Mutating an antibody Fv against an AraC effector-binding domain

The surface that this antibody covered had two parts. One was a helical stretch, where tryptophan and methionine lay close to glycines and acidic side chains. The other was a neighbouring set of strands with a polar turn. Both belonged to our target, an AraC effector-binding domain-containing protein.

The target's sequence: MNYEIVTLKEKIVVGIGAKTGNNDPDCSKIIGGLWQKFMGDGILESIKNKVNAYCIGLYSDYDDTSYYVTVGCEVTKNGNPELTEKRIVTGQYAVFSVKGDVVKDVADAWEKIWAMPLDRSFSGDFEEYLSNDNGVADINIYIALK

The starting Fv: VH: QVQLQESGPGLVKPSETLSLTCTVSGFSNSFSLWHWVRQAPGKGLEWLGVILVGFFTSYNTPFTSRLTISVDTSKNQFSLKLSSVTAADTAVYYCARQERSGISHWGQGTLVTVSS VL: EIVLTQSPDFQSVTPKEKVTITCRASQSVLDLLHWYQQKPDQSPKLLIKHASTLESGIPSRFSGSGSGTDFTLTINSLEAEDAATYYCQQTFSGLRTFGQGTKLEIK

The predicted pose of the binder on its target:
């Protein structure tokens, strides 16, 4: 699986979130519920100061078996104090381009990434959803590096 | 410019399935929500449901057992199926698009009459 | 279900008059309340989004205000072409709901 290395400056992400983990039996329900609430309950449209039209799934605050997942948008400043605020840390990232089905092809990409010998920092990893034109999504997956 | 056009039979018999298609043309933006809304003659707007492909589908409570919204990505179409119809389902049916806030684009509407 | 109640149901109005339509939500919807205009035999048209933001191409005589549960649509100097039915809609909940409508007729 091919990737590019990029350097990012800090980004502010505002949205809704929850703690879960890959061994949590409710993990997919929790993450799916966040996306349903984010897209279906008007959270996306309520966010002020968006940098662009992209949606972000951010995995942060890792510990041994858990992480915090935030579904949101990049903003210039937080105009929604009732919502979750997280930050994408300045640093280097491996960027993987995925085009296809948001369920199957994203899952397949993560499995391949987990098998790669990346020197991951775990400062925060994220999916950036650029488009979803008639079920064919254009997605970047960012993996934080040391 | 995004354009929406409803199509399907204008007459449906009671107890059968109402089936409509919305054809989307023009430019598409990321993460559009696709709605179905109906309006019985002389009545107000009634929201039926919404789909965002790959993320969720949500239906208005009275319709959860009868309503299906689906997408055919190869044809740039999304569809409505409403099973077990009665005369109460006679309405103008609109497909509609929400990009960020509010429903910004509406089809012209198609009248469906439920009658024997 | 979030119920939206509009007032009045119907109003006979004179051109140049200031017209106010209200929408009350059964629970807070923040500012996720939108207004639509529907002229006879036409599709609805988005007027105001997020309670107070005027949609592109809509005349400045239209304005919206409110947050939480109480919202107002104002037409500052009514024109004959504004005779229509007006609907509020909330998108705070995944179960979208519309108000029952307010019909304005020219007297």
């Amino acid at each position: 699986m091919n990737y590019e290395i990029v350097t990012l400056k800090e980004k502010i992400v505002v949205g809704i979130g929850a703690k879960t983990g890959n061994n949590d039996p409710d993990c997919s329900k929790i993450i799916g519920g966040l996306w349903q609430k984010f897209m279906g309950d008007g959270i996306l449209e309520s966010i002020k100061n968006k940098v662009n039209a992209y949606c972000i799934g951010l995995y942060s605050d890792y510990d041994d078996t858990s992480y915090y997942v935030t579904v949101g948008c990049e903003v210039t400043k937080n105009g929604n104090p009732e919502l979750t605020e997280k930050r994408i840390v300045t640093g280097q990232y491996a960027v993987f381009s995925v085009k296809g089905d948001v369920v199957k092809d994203v899952a397949d990409a993560w499995e391949k990434i987990w098998a790669m010998p990346l020197d991951r920092s775990f400062s925060g990893d994220f999916e950036e959803y650029l488009s979803n034109d008639n079920g064919v999504a254009d997605i970047n997956i960012y993996i934080a590096l040391k | 410019q995004v354009q929406l056009q409803e199509s399907g039979p204008g007459l449906v018999k009671p107890s059968e399935t109402l089936s409509l298609t919305c054809t989307v043309s023009g430019f598409s933006n990321s993460f559009s929500l696709w709605h179905w809304v109906r309006q019985a003659p002389g009545k107000g707007l009634e929201w039926l449901g919404v789909i965002l492909v790959g993320f969720f589908t949500s239906y208005n409570t009275p319709f959860t057992s009868r309503l299906t919204i689906s997408v055919d990505t190869s044809k740039n179409q999304f569809s409505l199926k409403l099973s077990s119809v009665t005369a109460a389902d006679t309405a103008v049916y609109y497909c509609a698009r929400q990009e960020r806030s509010g429903i910004s684009h509406w089809g012209q509407g198609t009248l469906v009459t439920v009658s024997s | 279900e979030i119920v939206l109640t509009q007032s009045p149901d119907f109003q006979s109005v004179t051109p140049k008059e200031k017209v106010t339509i209200t929408c009350r939500a059964s629970q807070s919807v923040l500012d996720l309340l939108h207004w639509y205009q529907q002229k006879p035999d036409q599709s609805p048209k988005l007027l105001i989004k997020h309670a107070s933001t005027l949609e592109s191409g809509i005349p400045s005589r239209f304005s919206g205000s409110g947050s939480g549960t109480d919202f107002t649509l104002t037409i500052n100097s009514l024109e004959a072409e504004d005779a229509a039915t007006y609907y509020c809609q909330q998108t705070f909940s995944g179960l979208r709901t519309f108000g029952q409508g307010t019909k304005l007729e020219i007297k």

Every structure and change in binding described here was computed, not measured. I will mark antibody residues HC or LC, for heavy or light chain, numbered sequentially along each; residues without that mark are the target's.

At the start, HC Phe31, Phe55 and Phe56 covered a largely hydrophobic patch around the target's Trp35, Met39 and Tyr129, while the light chain met the stretch from Gly40 to Ser46. A script chose the mutations, applying each set to the best design so far, the working design.

The first trial was HC R100N + LC L32H, and predicted affinity decreased. HC Arg100 had only grazed the target, whereas LC Leu32, in CDR-L1, had rested against Gly42, Glu45 and Ser46. Losing that leucine's packing was a plausible cost, but the variant could not be placed reliably, and neither mutation was tested alone.

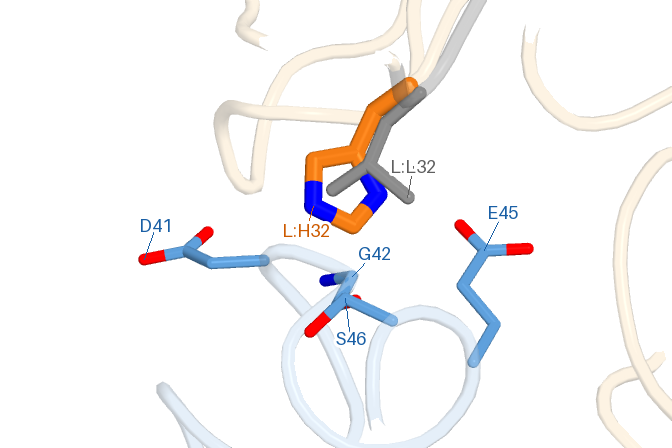
LC L32H overlaid on the earlier pose, with the old side chain gray, the new one orange, and target residues including Gly42 and Glu45 blue. Throughout, dashed lines are the polar contacts of just the one model drawn; the description keeps to bonds found in a majority of the models.

Next came HC S28M, in CDR-H1, which was expected to hurt. The serine had hardly reached Asp133. A long, nonpolar methionine may have suited that polar turn poorly, although without a dependable structure the contacts offered no explanation.

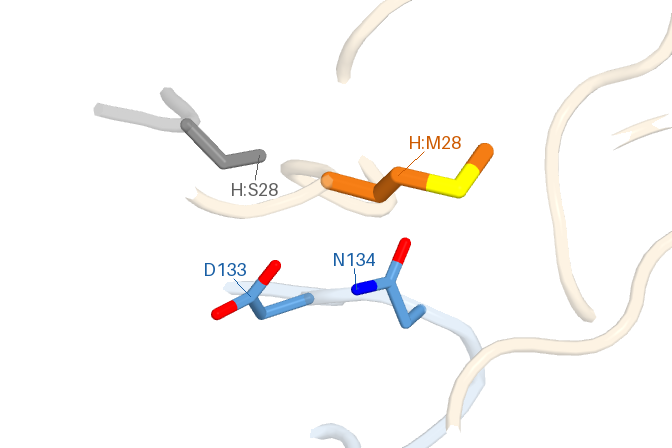
HC S28M on the earlier pose, beside target Asp133 and Asn134.

With HC S30W + F31Q, predicted affinity decreased. HC Ser30 had made little contact, but HC Phe31 had nestled against Met39, Cys55, Tyr129 and Asn132. The new arrangement was uncertain. Glutamine probably covered that hydrophobic surface less well, and tryptophan may also have crowded the adjacent strand.

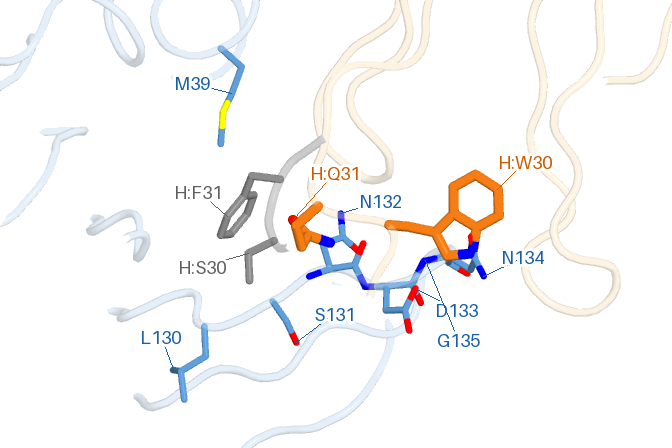
HC S30W + F31Q on the earlier pose, near target Met39 and Asn132.

LC G94L, in CDR-L3, was expected to hurt. The glycine's backbone had formed hydrogen bonds with Gly40 and Asp41. No trustworthy pose emerged, but leucine would have brought bulk to this polar spot without any side-chain group able to bond there.

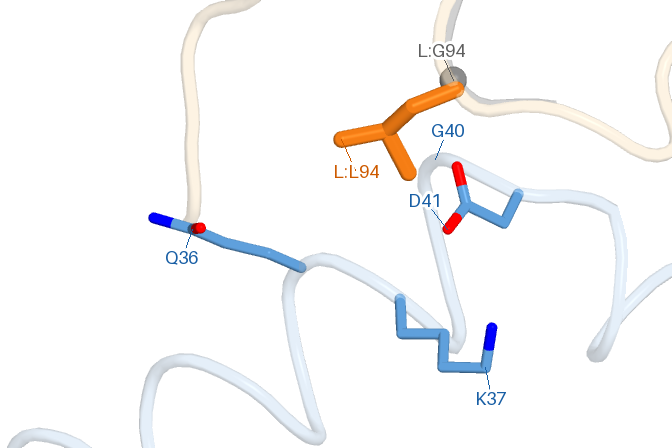
LC G94L on the earlier pose, by target Gly40 and Asp41.

With LC S93T + G94N, predicted affinity increased. LC Thr93, like the serine before it, only brushed the target. LC Asn94 kept both backbone hydrogen bonds and added packing against Gly40, so glycine was not essential here. The contacts pointed to the asparagine, though the pair could not be separated. Both mutations entered the working design.

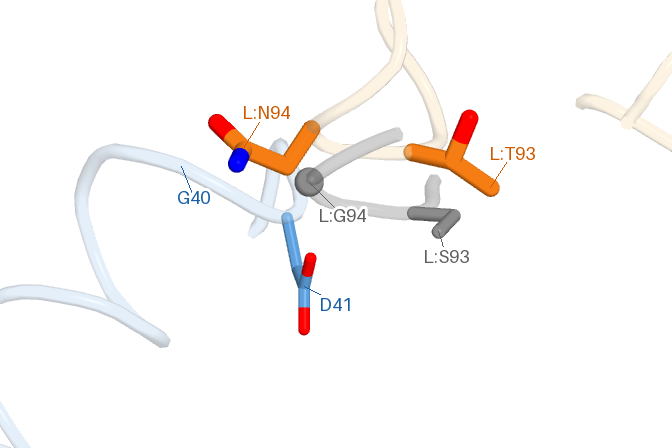
LC S93T + G94N beside target Gly40 and Asp41.

In CDR-H2, HC F55Y + F56N decreased predicted affinity sharply. HC Phe55 had lain against Trp35, Val102 and Tyr129, and HC Phe56 against Gln36 and Met39. Polar groups are costly to bury without partners, which may have counted against either replacement, but their new contacts could not be established.

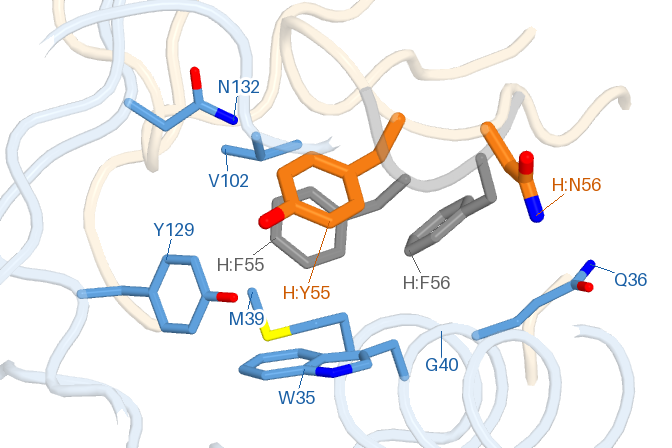
HC F55Y + F56N on the earlier pose, with target Trp35, Met39 and Tyr129.

HC F56K, on its own, was expected to hurt badly. This isolated the ring that had covered Gln36 and Met39. The variant's pose was unresolved, but a flexible, charged lysine was presumably a poor substitute for a flat, nonpolar face against the helix.

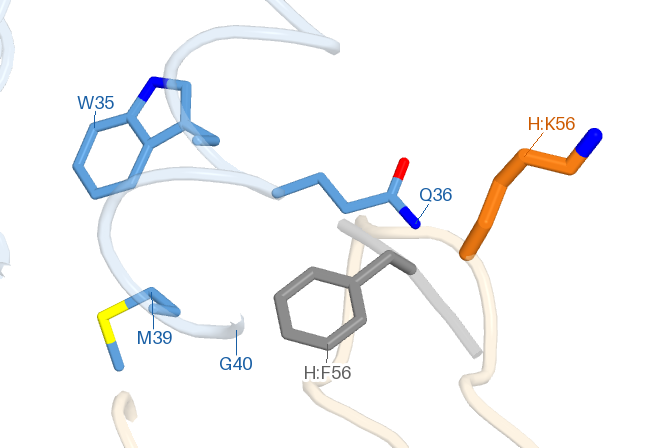
HC F56K on the earlier pose, facing target Gln36 and Met39.

HC F55P + LC R96L brought a large decrease in predicted affinity. Proline removed the ring beside Trp35 and restricted the loop's backbone, while leucine could not reproduce the arginine's hydrogen bond to the backbone of Gly40. Either loss could have mattered, and there was no reliable structure to consult.

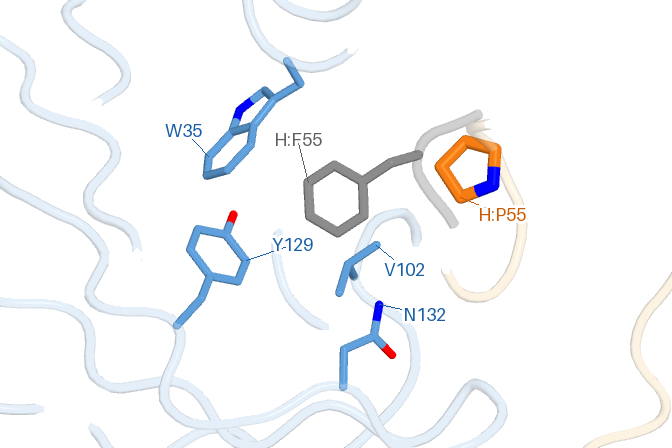
HC F55P on the earlier pose, among target Trp35, Val102 and Tyr129.

Back in CDR-H1, HC S30T + S32R was expected to hurt considerably. In the working design, HC Ser30 shared a backbone hydrogen bond with Asn132, and HC Ser32 bonded to Asp133. Arginine might seem a natural partner for aspartate, but its length, or threonine's branching, may have disturbed this close fit. The resulting geometry remained unclear.

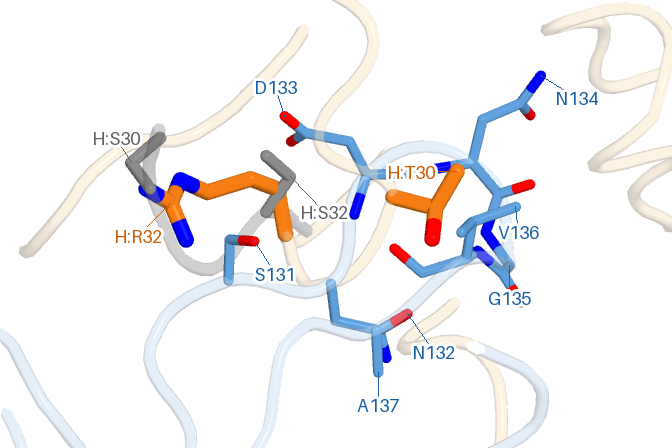
HC S30T + S32R on the earlier pose, along target Asn132 and Asp133.

After LC T91Y, predicted affinity decreased steeply. This CDR-L3 threonine had hydrogen-bonded to Glu45. Tyrosine also has a hydroxyl, but carries it at the far end of a large ring. Crowding seemed likely, although the complex could not be modelled with confidence.

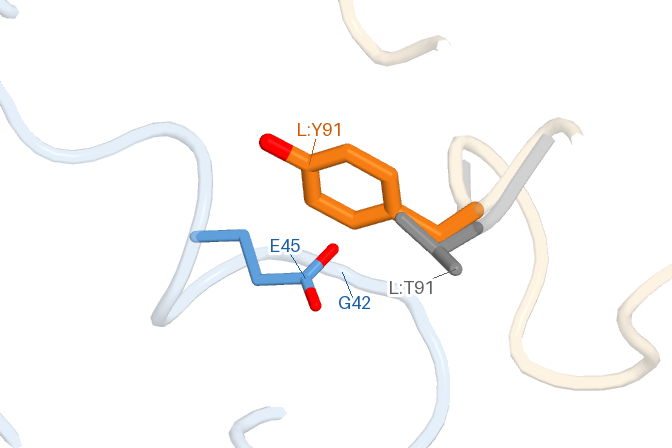
LC T91Y on the earlier pose, near target Gly42 and Glu45.

Then came LC N94T, and predicted affinity increased greatly. Threonine preserved the backbone bonds, packed against Gln36 as well as Gly40, and added side-chain hydrogen bonds to Asp41 and the backbone of Gly40. A hydroxyl held close to the main chain apparently suited this site better than asparagine's amide or leucine's hydrocarbon. Elsewhere, HC Phe56 lost its packing with Met39, as did HC Ser101 with Glu45. The threonine was carried forward.

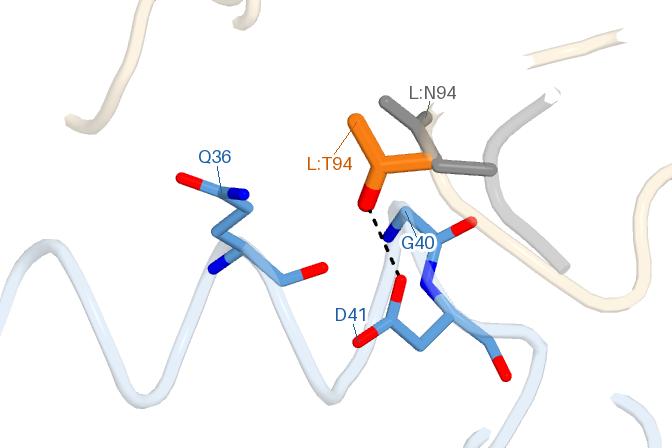
LC N94T with target Gln36, Gly40 and Asp41.

HC R100L + LC R96K was expected to hurt severely. In CDR-H3, HC Arg100 had by now been packing against Ala53 and bonding to its backbone; leucine lay against Leu44 instead. LC Lys96 retained the bond to Gly40, and the heavy chain even gained contacts along the helix. These changes did not readily explain the loss.

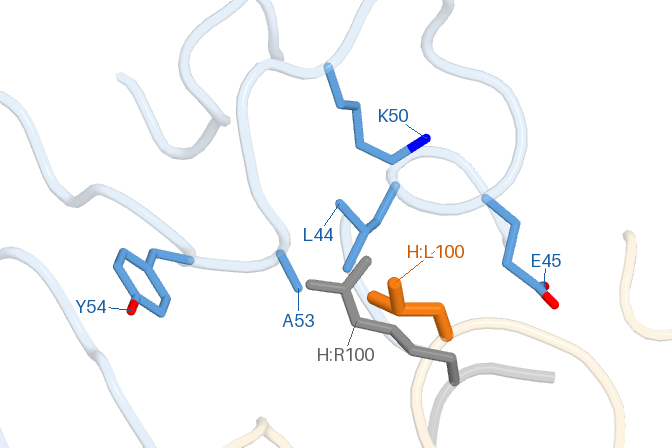
HC R100L near target Leu44, Glu45 and Ala53.

LC R96K alone also decreased predicted affinity sharply, so it could have accounted for the previous result. Lysine again bonded to Gly40, but HC Thr73 lost a hydrogen bond to Asn134 and HC Arg100 its packing with Ala53, while HC Phe56 and Ser58 gained contacts. Perhaps arginine's broad guanidinium group positioned the two chains in a way lysine could not.

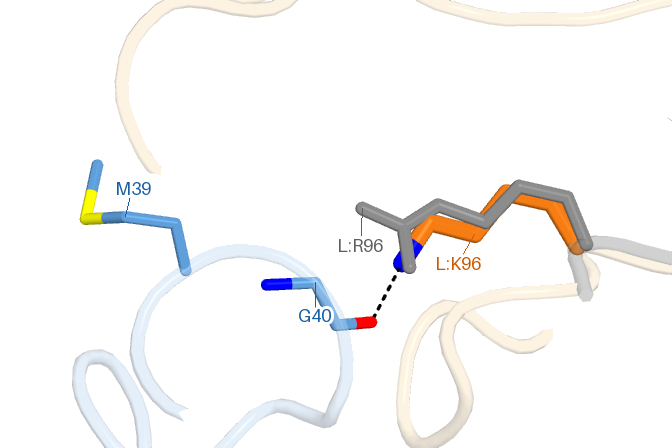
LC R96K beside target Met39 and Gly40.

LC T91S left predicted affinity essentially unchanged. By this stage the threonine only skimmed Gly40, Asp41, Gly42 and Glu45, and serine skimmed the first three. Taken with the tyrosine trial, this suggested that small size mattered more than the methyl group. The working design kept threonine.

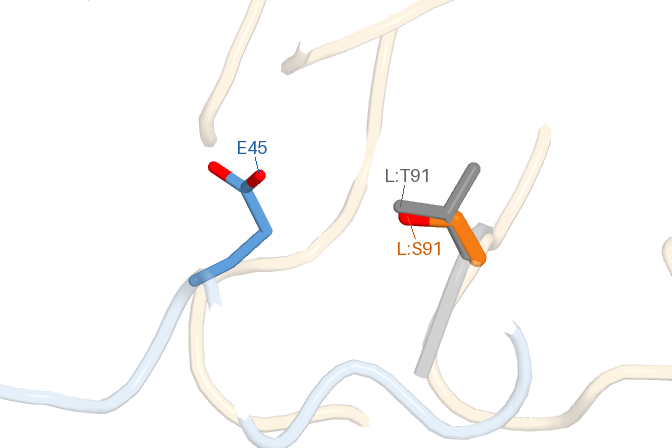
LC T91S next to target Glu45.

The pair HC S32Y + G54F was expected to hurt a great deal. HC Ser32 had bonded to both Asn132 and Asp133, while HC Gly54 had sat just within reach of Val102 and Val103. Those valines might have welcomed a ring, but there may have been no room for one at either position. No convincing pose was found.

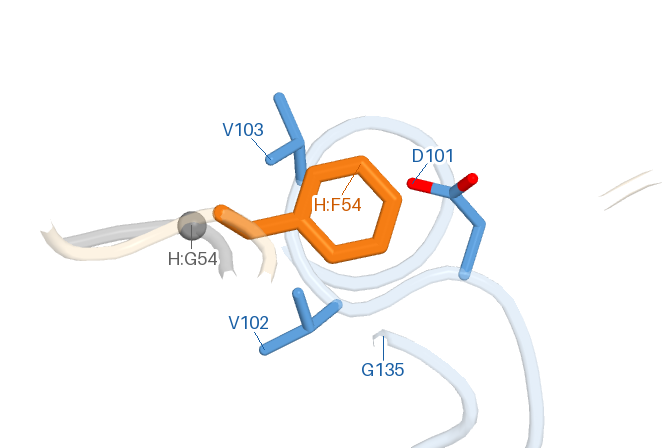
HC G54F on the earlier pose, near target Val102 and Val103.

With HC F27H + F56S, predicted affinity decreased. HC His27 replaced packing against Asp133 with a hydrogen bond. HC Ser56 touched Gly32 and bonded to Gln36, but gave up the ring's contact with Trp35. Among other shifts, LC Thr94 lost its backbone-to-backbone bond with Gly40. The new polar contacts seemingly could not repay these losses, consistent with the other replacements of HC Phe56.

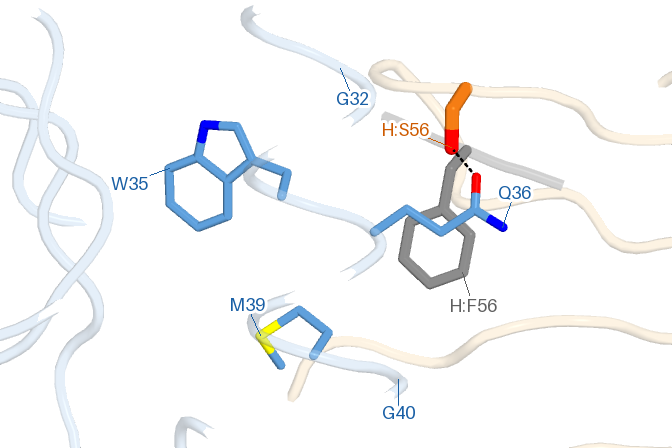
HC F56S with target Gly32, Trp35 and Gln36.

HC N29Y + R100L was expected to help. Where asparagine had scarcely met Leu130 and Ser131, HC Tyr29 packed against both and reached Asp138 with a hydrogen bond, a good use of a ring tipped with a hydroxyl. HC Leu100 again exchanged Ala53 for hydrophobic contact with Leu44. HC Trp34 also gained packing against Asp133, and HC Phe56 regained Met39. Neither mutation could be credited alone, and both were kept.

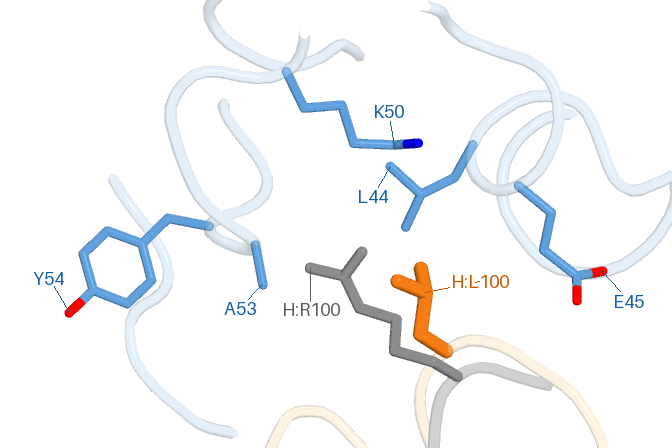
HC R100L among target Leu44, Lys50 and Ala53.

That left the best design overall, carrying HC N29Y + R100L and LC S93T + G94T, with predicted affinity far above that of the start and a confidently modelled interface.

Its sequence: VH: QVQLQESGPGLVKPSETLSLTCTVSGFSYSFSLWHWVRQAPGKGLEWLGVILVGFFTSYNTPFTSRLTISVDTSKNQFSLKLSSVTAADTAVYYCARQELSGISHWGQGTLVTVSS VL: EIVLTQSPDFQSVTPKEKVTITCRASQSVLDLLHWYQQKPDQSPKLLIKHASTLESGIPSRFSGSGSGTDFTLTINSLEAEDAATYYCQQTFTTLRTFGQGTKLEIK

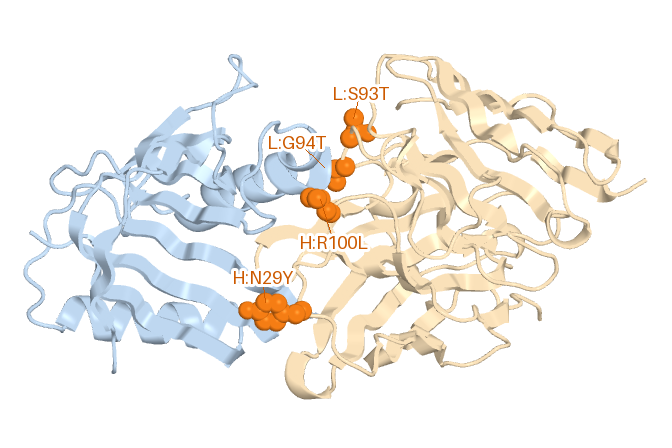
The whole final complex, target pale blue and antibody pale orange, with side chains that differ from the start as orange spheres.

So what did this target want? The predictions favored phenylalanines at HC 31, 55 and 56 over the patch around Trp35, Met39 and Tyr129, although only HC 56 was tested alone. Beside Gly40 and Asp41, they favored threonine at LC 94 and arginine at LC 96, with a small residue, threonine or serine, at LC 91. At the edges, they favored the combination of HC Tyr29 reaching Asp138 and HC Leu100 against Leu44.

They argued against polar or charged replacements for the central rings, leucine at LC 94, tyrosine at LC 91, and even a conservative lysine at LC 96. Less directly, from paired mutations, they also discouraged bulk at HC 30, 32 and 54, where small residues let the loops lie close against the target.